Biochemist: The target is the MIP18 family-like domain-containing protein from Chromatiaceae, and a small designed protein is meant to bind it.
Target sequence: MSESTLNQDEIIVALHEVIDPEAGVSIVDLGLIYHIQMYERRIDIRMTMTTPACPLHESIRAEIKAAIGRCLPEISEVSVELVWDPPWHPDRMSERAKRQLGWFGR
Starting binder sequence: SAAEIFRRVEELIERVAEAELELYPDVDEEVVYGYYDYALWIARRALRHDPELLRDLLEALEDHPDDLKAAINDFIRRFERRRRRNQ

Co-folded model of the target and the binder:
Amino acid sequence: MSESTLNQDEIIVALHEVIDPEAGVSIVDLGLIYHIQMYERRIDIRMTMTTPACPLHESIRAEIKAAIGRCLPEISEVSVELVWDPPWHPDRMSERAKRQLGWFGR
Amino acid sequence: SAAEIFRRVEELIERVAEAELELYPDVDEEVVYGYYDYALWIARRALRHDPELLRDLLEALEDHPDDLKAAINDFIRRFERRRRRNQ
């Protein structure tokens, strides 16, 4: 009799499936996820984008909801809030993302 | 033209980075070059997706002639103010 326990790590694994198509890197590796709040059957996500110039935020939102729906079918509601404060900065990227984008390597 | 504004933005990003490194010799050069690359990333996406943002970026760079991070933060605040007015 094992029970599945929903936790933040499972949500992070699901979010790694969501790729920013211009960076070619997951939104987790870019450091776009600021906060995850879990409720019984609901997840609230606060996130940002690398730049306000990008029109892809609605498509990224939809991919987040789809990835969570595939990986965590017990979740009935996902809310994604796009925020710009605090602003995203390149130092939020994982080392993998920094290497893939080639930033900081002077 | 958008291409002309973009070239001015590119030039100004370089000048701000150079001024920052010259004026603040204790600053971490790796960090300054990271924001240089990020500013270029923003400019290229603006040129591709929303060229009107290039003028906002240019103005932010002009207002912060020795601090790339501050220029980028100012650019983002300008976008947020405009978004709130349009809601």
């Amino acid at each position: 009799m094992s029970e599945s326990t929903l936790n933040q790590d499972e949500i992070i694994v699901a979010l790694h499936e969501v790729i920013d198509p211009e960076a070619g890197v997951s939104i987790v590796d870019l450091g776009l996820i600021y906060h995850i709040q879990m409720y019984e059957r609901r997840i609230d996500i606060r996130m940002t984008m690398t730049t306000p110039a990008c029109p892809l935020h609605e498509s990224i939102r939809a991919e987040i909801k789809a990835a969570i729906g595939r990986c965590l079918p017990e979740i009935s509601e996902v809310s994604v809030e796009l925020v710009w404060d605090p602003p995203w900065h390149p130092d939020r990227m994982s080392e993998r993302a920094k290497r893939q984008l080639g930033w900081f390597g002077r | 033209s958008a291409a002309e504004i973009f070239r001015r933005v590119e030039e100004l990003i370089e000048r701000v980075a150079e001024a920052e490194l010259e004026l603040y010799p204790d600053v971490d050069e790796e960090v300054v070059y990271g924001y240089y690359d990020y500013a270029l990333w923003i400019a290229r996406r603006a040129l591709r997706h929303d060229p009107e943002l290039l003028r906002d970026l240019l103005e932010a760079l002009e207002d912060h002639p020795d601090d790339l991070k501050a220029a980028i933060n100012d650019f983002i605040r300008r976008f947020e103010r405009r978004r709130r007015r349009n809601q």
Every structure, contact and verdict on binding discussed here is computed; none comes from an experiment.
The first variant changes three binder residues: Gly34 to Phe and Tyr36 to Asp on helix 2, and Lys69 to Ser on helix 4. Do these replacements undermine what the current lead, here the starting design, already does well against the target?

Structural biologist: Yes, they are predicted to undermine it. In the lead, all three residues sit at the edge of the interface: Gly34 grazes the target's Pro90 and Phe104, Tyr36 its Arg106, and Lys69 its His89. The model can't place the variant reliably on the target, so there are no new contacts to read and no way to tell which replacement is to blame. The starting design stays in the lead.

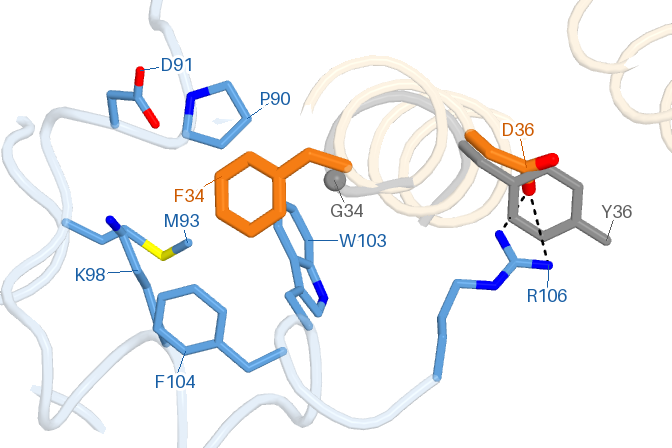
Close-up of Gly34 to Phe and Tyr36 to Asp, with old side chains in gray, new ones in orange and target residues, including Pro90, Trp103, Phe104 and Arg106, in blue. Each close-up shows one of several predicted models, with close polar atoms joined by dashes; a bond that most other predictions lack is treated as absent in the text.

Biochemist: Next, two more helix 2 positions: Tyr38 to Trp and Arg45 to Met. Briefly, what do they do to binding?

Structural biologist: They improve it, by prediction. Tyr38 lies against the target's Thr50, Trp88, Pro90 and Trp103 and hydrogen-bonds to the backbone of Thr50. Trp38 keeps that hydrogen bond and adds contact with His89. Arg45 gives up a salt bridge with the target's Glu22, but Met45 still covers Glu22 and Thr51 and reaches Ala53. A plausible reason is that larger nonpolar surfaces suit this patch, though the pair can't be separated. Both replacements are carried forward.

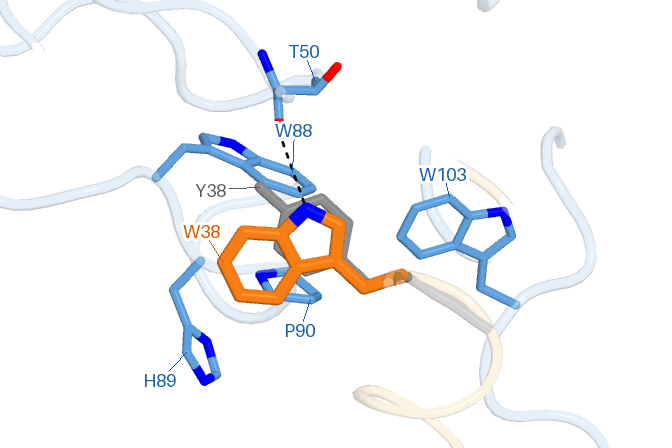
Close-up of Tyr38 to Trp, with the target's Thr50, Trp88, His89, Pro90 and Trp103.

Biochemist: Staying on helix 2, take Tyr33 to Leu with Asp37 to Met. Where does this variant land relative to the current lead?

Structural biologist: Below it, according to the predictions. Tyr33 rests on the target's Arg106, while Leu33 only brushes Phe104. Asp37 touches Trp103, forms a salt bridge with Arg106 and hydrogen-bonds to the backbone of Phe104; Met37 keeps only the Trp103 contact. Met has no charge to offer Arg106, which probably contributes to the loss. The lead is unchanged.

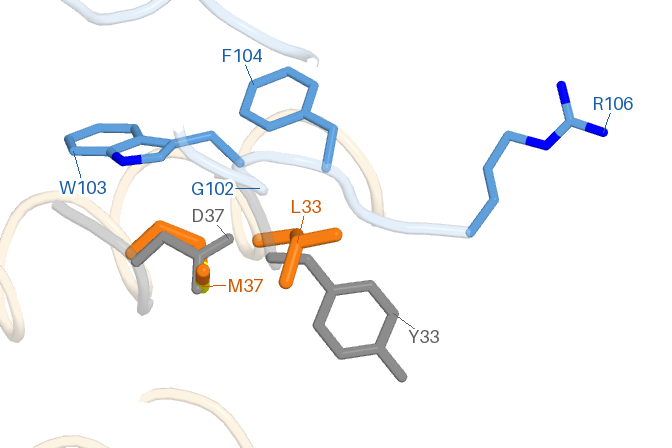
Close-up of Tyr33 to Leu and Asp37 to Met, with the target's Gly102, Trp103, Phe104 and Arg106.

Biochemist: Now three helix 2 replacements together: Tyr36 to Arg, Trp41 to Phe and Met45 to Leu. Were the binder to carry them, how would it fare against the target?

Structural biologist: Likely far worse than the current lead. Trp41 is a central contact, lying against the target's Glu22, Ala23 and Trp103 and hydrogen-bonding to Thr50. Met45 covers Glu22, Thr51 and Ala53, and Tyr36 just reaches Arg106. No dependable placement emerges for the variant, so its contacts can't be compared. One possible factor is that a Phe side chain can't form the hydrogen bond Trp41 makes, but three changes came at once. None is kept.

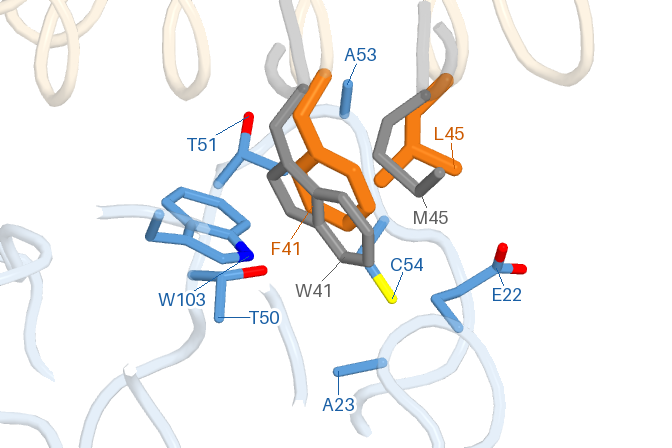
Close-up of Trp41 to Phe and Met45 to Leu, with the target's Glu22, Ala23, Thr50, Thr51, Ala53, Cys54 and Trp103.

Biochemist: Moving to other helices, consider Leu53 to Tyr on helix 3 and Phe79 to Val on helix 4. Do they undermine what the current lead does well?

Structural biologist: No, the variant is expected to keep pace, with about the same predicted binding. Tyr53 still meets the target's Ala53, as Leu53 did, and Val79 still meets Pro52, as Phe79 did. Elsewhere, the binder's Met45 loses Ala53 and its Ile76 loses Pro52. The preserved direct contacts fit a neutral result. With no gain, neither replacement is carried forward.

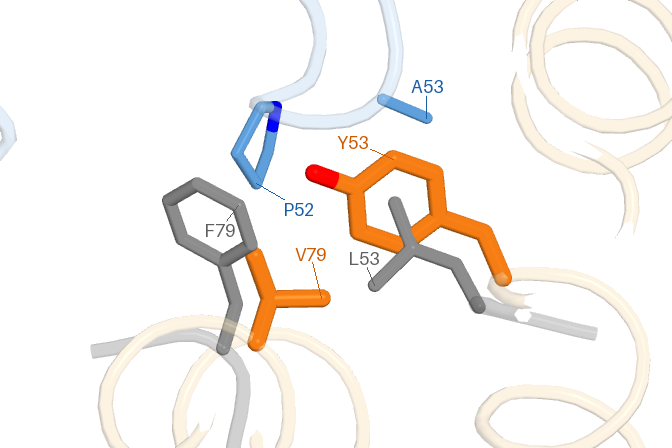
Close-up of Leu53 to Tyr and Phe79 to Val, with the target's Pro52 and Ala53.

Biochemist: Briefly, then: Asp37 to Ile and His49 to Phe on helix 2, Phe75 to Tyr on helix 4, and binding?

Structural biologist: Severely impaired, in the model's estimate. Ile37 keeps the target's Trp103 but loses the salt bridge with Arg106 and the hydrogen bond to the backbone of Phe104. His49 hydrogen-bonds to Glu22 and touches Pro55; Phe49 lies against both but has no hydrogen bond. Tyr75 stays on Pro52. Nonpolar side chains can't replace those polar interactions, which may explain part of the drop, though the trio hides each share. The lead stands.

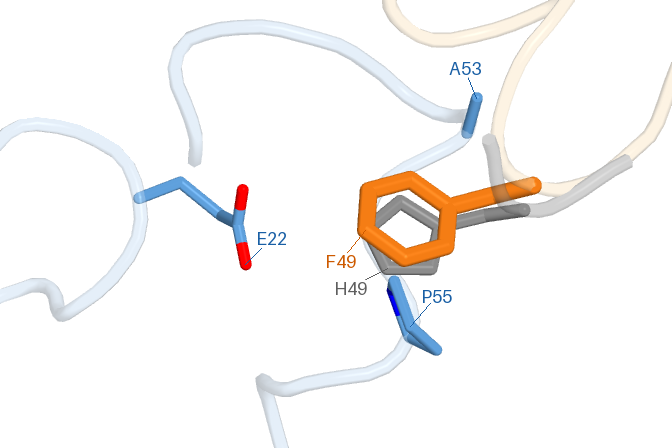
Close-up of His49 to Phe, with the target's Glu22, Ala53 and Pro55.

Biochemist: What about Gly34 to Pro on helix 2 with Leu53 to Met on helix 3? Where does that variant land relative to the current lead?

Structural biologist: On par, as far as the predictions can tell. Pro34 makes firmer contact with the target's Pro90 than Gly34 did, though Phe104 is no longer touched. Met53 keeps Ala53 and adds Pro52, and the binder's Phe79 gains Trp84. The contacts don't explain why these additions bring no advantage. The lead keeps Gly34 and Leu53.

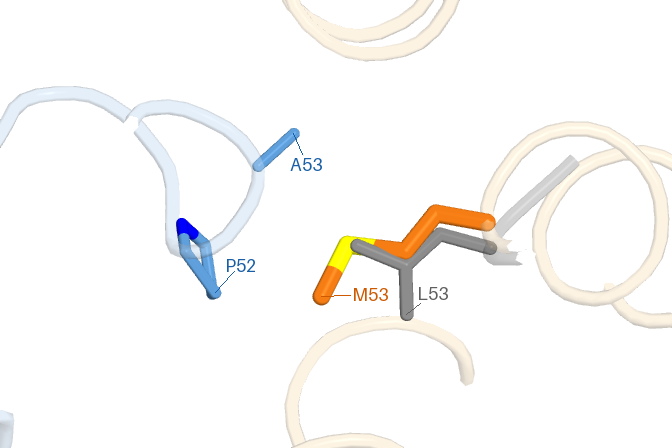
Close-up of Leu53 to Met, with the target's Pro52 and Ala53.

Biochemist: Position 49 comes up again, as His49 to Tyr, alongside Ile76 to Thr on helix 4. Were the binder to carry both, how would it fare against the target?

Structural biologist: Likely better than the current lead. Tyr49 keeps the hydrogen bond to the target's Glu22 and the contact with Pro55, and also lies against Glu22 and Leu56. Thr76 only skims Pro52, where Ile76 had fuller contact. Nearby, Ile42 gains Thr51 and Met45 gains Cys54. Tyr combines a polar group with a broad aromatic ring, a likely advantage here, although Thr76 came with it. Both enter the lead.

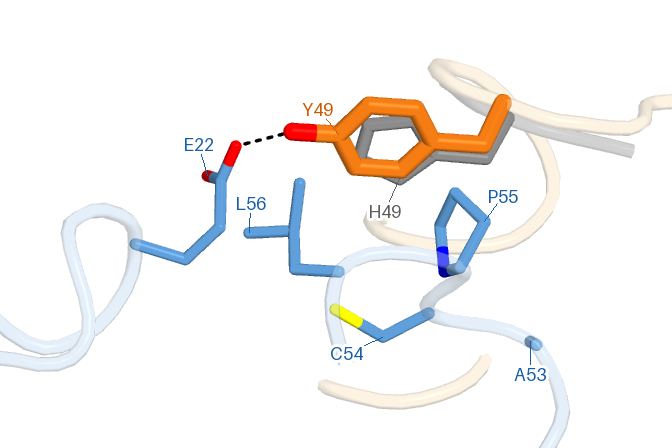
Close-up of His49 to Tyr, with the target's Glu22, Ala53, Cys54, Pro55 and Leu56.

Biochemist: Returning to Trp41, try Ile there, with Arg83 to Met on helix 4. Does this undermine what the current lead does well?

Structural biologist: Yes, and heavily, by prediction. Trp41 still spans the target's Glu22, Ala23 and Trp103 and hydrogen-bonds to Thr50, while Arg83 merely grazes Trp84. The variant's position on the target can't be modelled with confidence, so the new contacts are unknown. Ile is smaller than Trp and can't hydrogen-bond through its side chain, a reasonable but unisolated explanation. Neither change is kept.

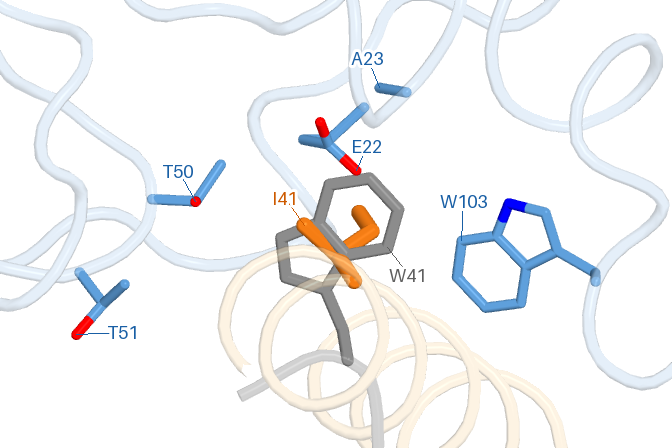
Close-up of Trp41 to Ile, with the target's Glu22, Ala23, Thr50, Thr51 and Trp103.

Biochemist: Briefly, on helix 4: Phe79 to Val again, now with Glu80 to Ser, and binding?

Structural biologist: Improved, according to the predictions. Val79 holds the target's Pro52 just as Phe79 did. Glu80 only skims Trp84, whereas Ser80 sits firmly against it. Around them, Tyr35 gains Pro90, Thr76 gains Pro52, and Arg83 forms a hydrogen bond to the backbone of Pro52. Removing a charge beside Trp84 may help, but the two replacements arrived together. Both are carried forward.

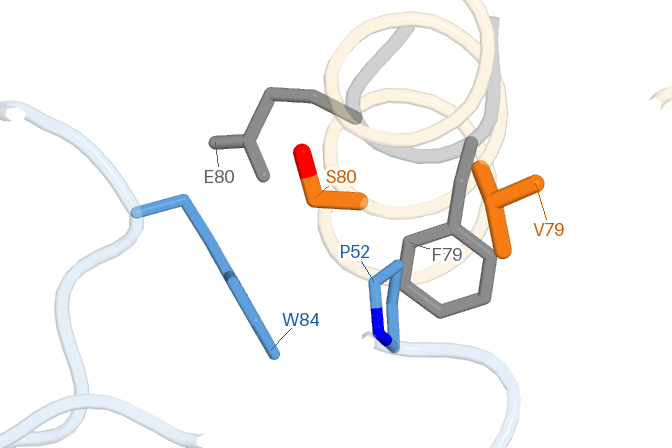
Close-up of Phe79 to Val and Glu80 to Ser, with the target's Pro52 and Trp84.

Biochemist: Three neighbors on helix 2 now change: Gly34 to Phe, Tyr35 to Phe and Tyr36 to Asp. Where does the variant land relative to the current lead?

Structural biologist: Below it, by prediction. Phe34 gains real contact with the target's Pro90, Lys98, Trp103 and Phe104. Against that, Phe35 keeps His89 but loses Pro90, Asp36 loses Arg106, and the unchanged Tyr33 loses Arg106 too. The lost contacts around Arg106 may outweigh what Phe34 gains, but the individual effects can't be separated. The lead stays as it was.

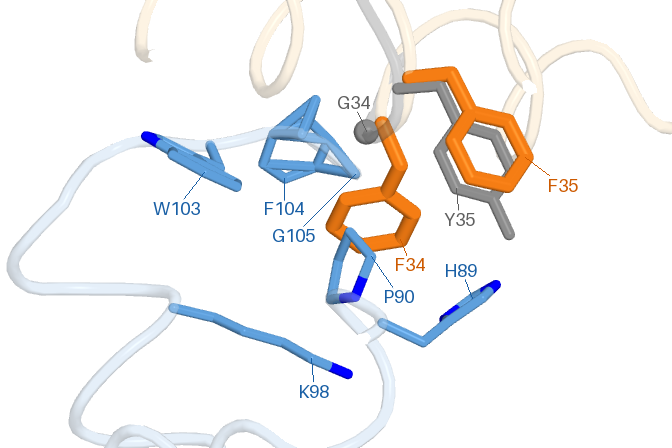
Close-up of Gly34 to Phe and Tyr35 to Phe, with the target's His89, Pro90, Lys98, Trp103, Phe104 and Gly105.

Biochemist: Suppose Trp38 becomes Phe and Ile42 becomes Leu, both on helix 2. Were the binder to carry these, how would it fare against the target?

Structural biologist: Likely far worse than the current lead. Phe38 keeps the target's Trp88, Pro90 and Trp103 but loses His89 and the hydrogen bond to the backbone of Thr50. Leu42 stays on Thr51. Met45 also loses Ala53 and Cys54, and Phe75 loses Ala53. Phe has no side-chain group to make that hydrogen bond, a likely part of the cost. Trp38 and Ile42 remain.

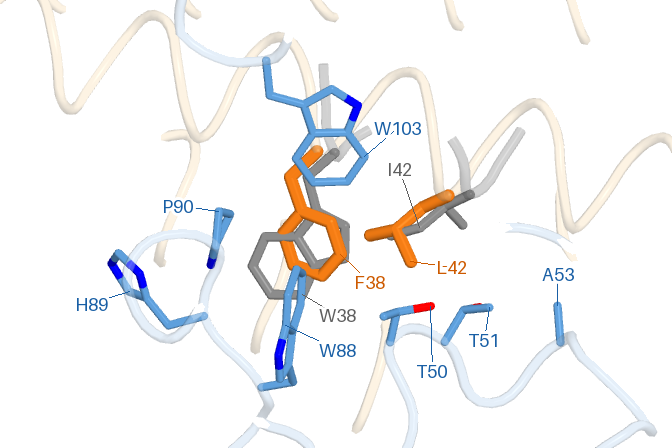
Close-up of Trp38 to Phe and Ile42 to Leu, with the target's Thr50, Thr51, Ala53, Trp88, His89, Pro90 and Trp103.

Biochemist: Position 42 again, this time Ile42 to Phe, with Glu30 to Leu near the start of helix 2. Do they undermine what the current lead does well?

Structural biologist: Yes, the predicted loss is large. Ile42 rests on the target's Thr51, and Glu30 just skims Phe104. The model finds no trustworthy arrangement for the variant, so the contacts can't explain the result or divide the blame. The lead is unchanged.

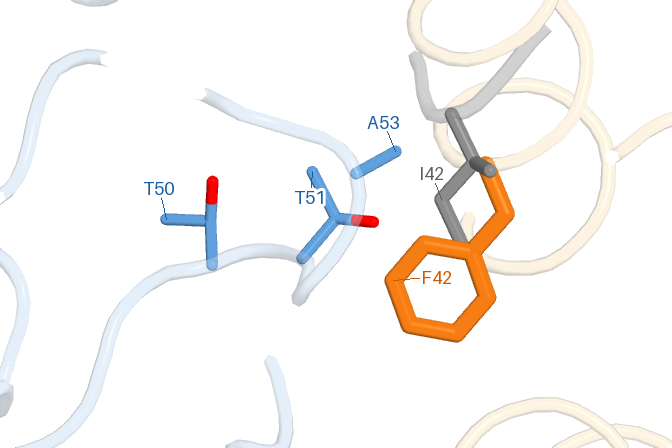
Close-up of Ile42 to Phe, with the target's Thr50, Thr51 and Ala53.

Biochemist: Briefly: Glu30 to Tyr on helix 2, Lys69 to Glu and Arg84 to Met on helix 4, and binding?

Structural biologist: Improved, in the predictions. Tyr30 lies against the target's Phe104, which Glu30 only skimmed. Glu69 grazes His89, where Lys69 had no steady contact, and Met84 gives up a slight touch on Trp84. An aromatic side chain is a natural partner for Phe104, so Tyr30 is the likeliest contributor, but the trio isn't dissected. All three join the lead.

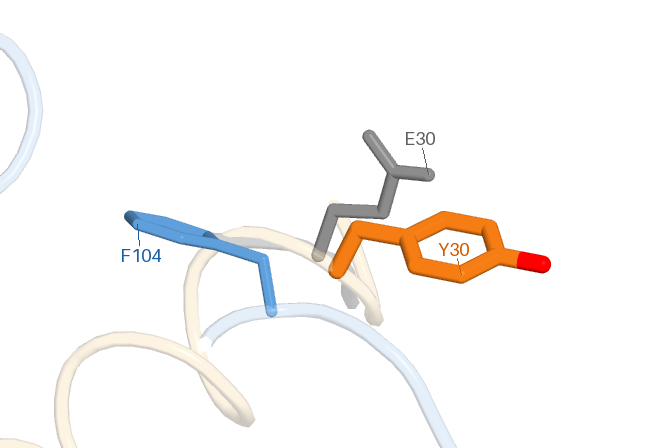
Close-up of Glu30 to Tyr, with the target's Phe104.

Biochemist: On helix 4, Thr76 to Trp and Arg83 to Tyr would add aromatic bulk. Where does that variant land relative to the current lead?

Structural biologist: Far below it, by prediction, despite new contacts. Trp76 reaches the target's Thr51, Pro52, Trp84 and Pro87, and Tyr83 touches Pro52 while keeping the hydrogen bond to its backbone. Yet on helix 2, Tyr35 loses Pro90, Tyr36 loses Arg106 and Trp38 loses its hydrogen bond to Thr50. The added bulk may disturb the helix 2 contacts. Thr76 and Arg83 stay.

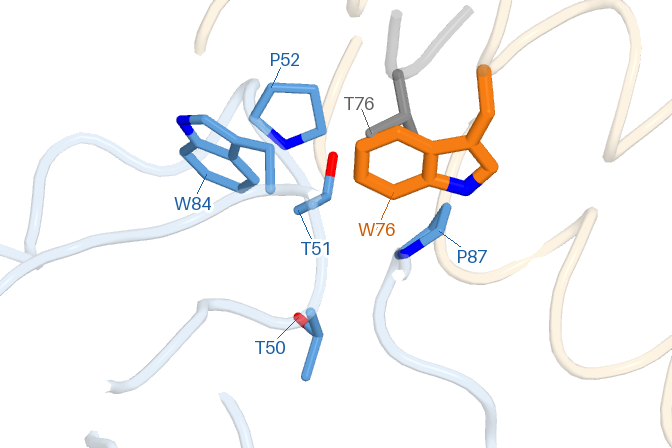
Close-up of Thr76 to Trp, with the target's Thr50, Thr51, Pro52, Trp84 and Pro87.

Biochemist: Now Glu4 to Arg on helix 1 and Tyr49 to Leu on helix 2. Were the binder to carry both, how would it fare against the target?

Structural biologist: Likely far worse than the current lead. Position 4 has no steady contact before or after. Leu49 keeps the target's Pro55 and gains Leu56, but loses both its contact with Glu22 and the hydrogen bond to it. Val79 and Arg83 gain Ala53, while Tyr35, Tyr36 and Trp38 lose Pro90, Arg106 and His89 respectively. Leu can't supply the polar interaction with Glu22, a probable factor. The lead keeps Glu4 and Tyr49.

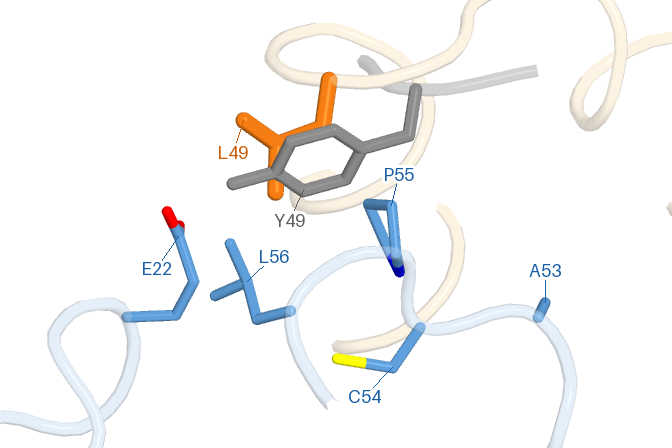
Close-up of Tyr49 to Leu, with the target's Glu22, Ala53, Cys54, Pro55 and Leu56.

Biochemist: Do Met45 to Tyr on helix 2 and Val79 to Arg on helix 4 undermine what the current lead does well?

Structural biologist: Yes, severely, by prediction. Met45 touches the target's Glu22, Thr51, Ala53 and Cys54, and Val79 touches Pro52. With the replacements, the modelled complex is too uncertain to yield contacts. A charged Arg in place of nonpolar Val beside Pro52 may be costly, but Tyr45 could equally be responsible. Neither is kept.

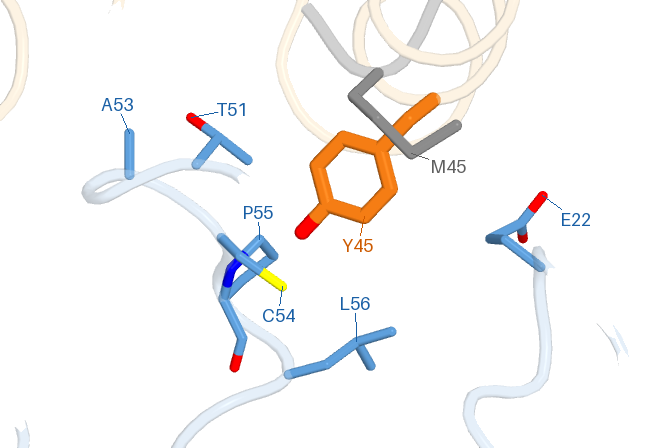
Close-up of Met45 to Tyr, with the target's Glu22, Thr51, Ala53, Cys54, Pro55 and Leu56.

Biochemist: Briefly: Ile42 to Met on helix 2, Val79 to Asn on helix 4, and binding?

Structural biologist: Impaired, by prediction. Met42 still meets the target's Thr51 and Asn79 still meets Pro52. Tyr49 gains Leu56, Arg83 gains Pro52 and Met84 gains Trp84; only Tyr35's contact with Pro90 disappears. These contacts don't account for the result, though polar Asn may suit Pro52 less well than Val. The lead holds.

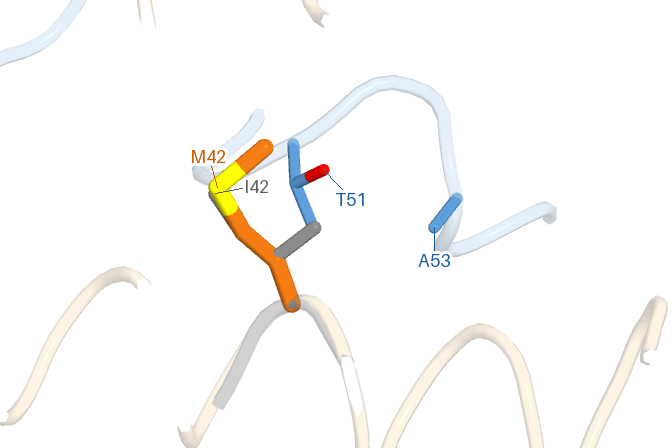
Close-up of Ile42 to Met, with the target's Thr51 and Ala53.

Biochemist: Finally for Trp41, Phe once more, joined by Ala46 to Gly on helix 2 and Thr76 to Val on helix 4. Where does this variant land relative to the current lead?

Structural biologist: Far below it, the predictions say. Phe41 keeps the target's Glu22, Ala23 and Trp103 but loses Leu101 and the hydrogen bond to Thr50. Gly46 loses a light touch on Ala53, and Val76 loses Pro52. Tyr35, Ile42 and Phe75 also lose contacts, while Arg83 gains Pro52. The missing hydrogen bond is a likely contributor, not a proven cause. All three replacements are dropped.

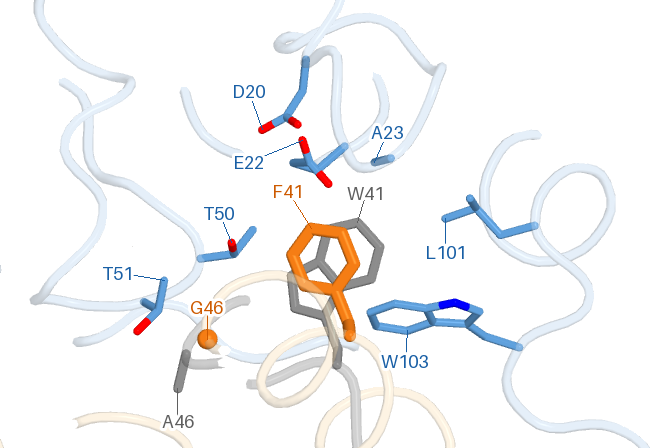
Close-up of Trp41 to Phe and Ala46 to Gly, with the target's Asp20, Glu22, Ala23, Thr50, Thr51, Leu101 and Trp103.

Biochemist: Which design leads overall, and what does it carry?

Structural biologist: The best is the variant that brought in Tyr30, Glu69 and Met84. It also carries Trp38, Met45, Tyr49, Thr76, Val79 and Ser80, and its predicted binding is far better than the starting design's.
Final binder sequence: SAAEIFRRVEELIERVAEAELELYPDVDEYVVYGYYDWALWIARMALRYDPELLRDLLEALEDHPDDLEAAINDFTRRVSRRRMRNQ

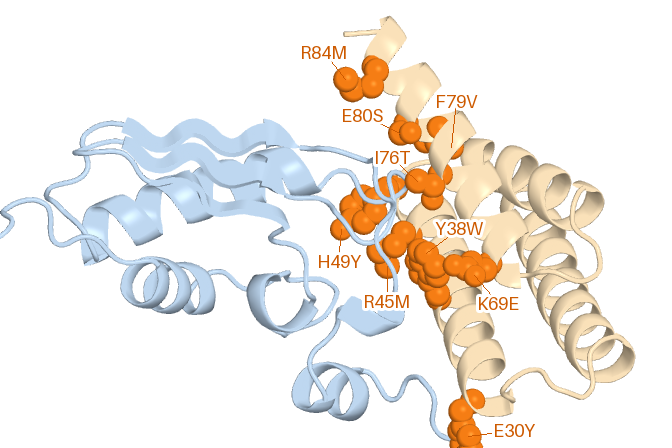
The whole final complex, with the target in pale blue, the binder in pale orange and the side chains that differ from the start as orange spheres.

Biochemist: So what does this target want from a binder?

Structural biologist: The predictions favor a helix 2 rich in aromatics that can also hydrogen-bond. Trp41 looks central: it covers the target's Glu22, Ala23, Leu101 and Trp103 and bonds to Thr50, and every variant with Phe or Ile there falls far behind, always alongside other changes. Position 38 favors Trp, which meets the Trp88 to Pro90 stretch and Trp103 while bonding to the Thr50 backbone. Position 49 favors Tyr, which pairs polar contact with Glu22 and cover for Pro55; Phe and Leu both appear in losing variants.

Charge matters at position 37, where Asp answers the target's Arg106 and neither Met nor Ile does. Near Phe104, Tyr30 is favored. Met45 suits the patch from Glu22 to Cys54, and Ile42 is best left alone, since Leu, Phe and Met all come with losses, though never tested singly.

Helix 4 seems to want modest side chains against Pro52 and Trp84: Thr76, Val79 and Ser80, with Arg83 bonding to the Pro52 backbone. Avoid a bulky Trp at 76, and be wary of Asn or Arg at 79. Position 53 is more forgiving, as Tyr and Met both hold level. Above all, the predictions warn against counting new contacts as gains when the polar ones on helix 2 are lost in exchange.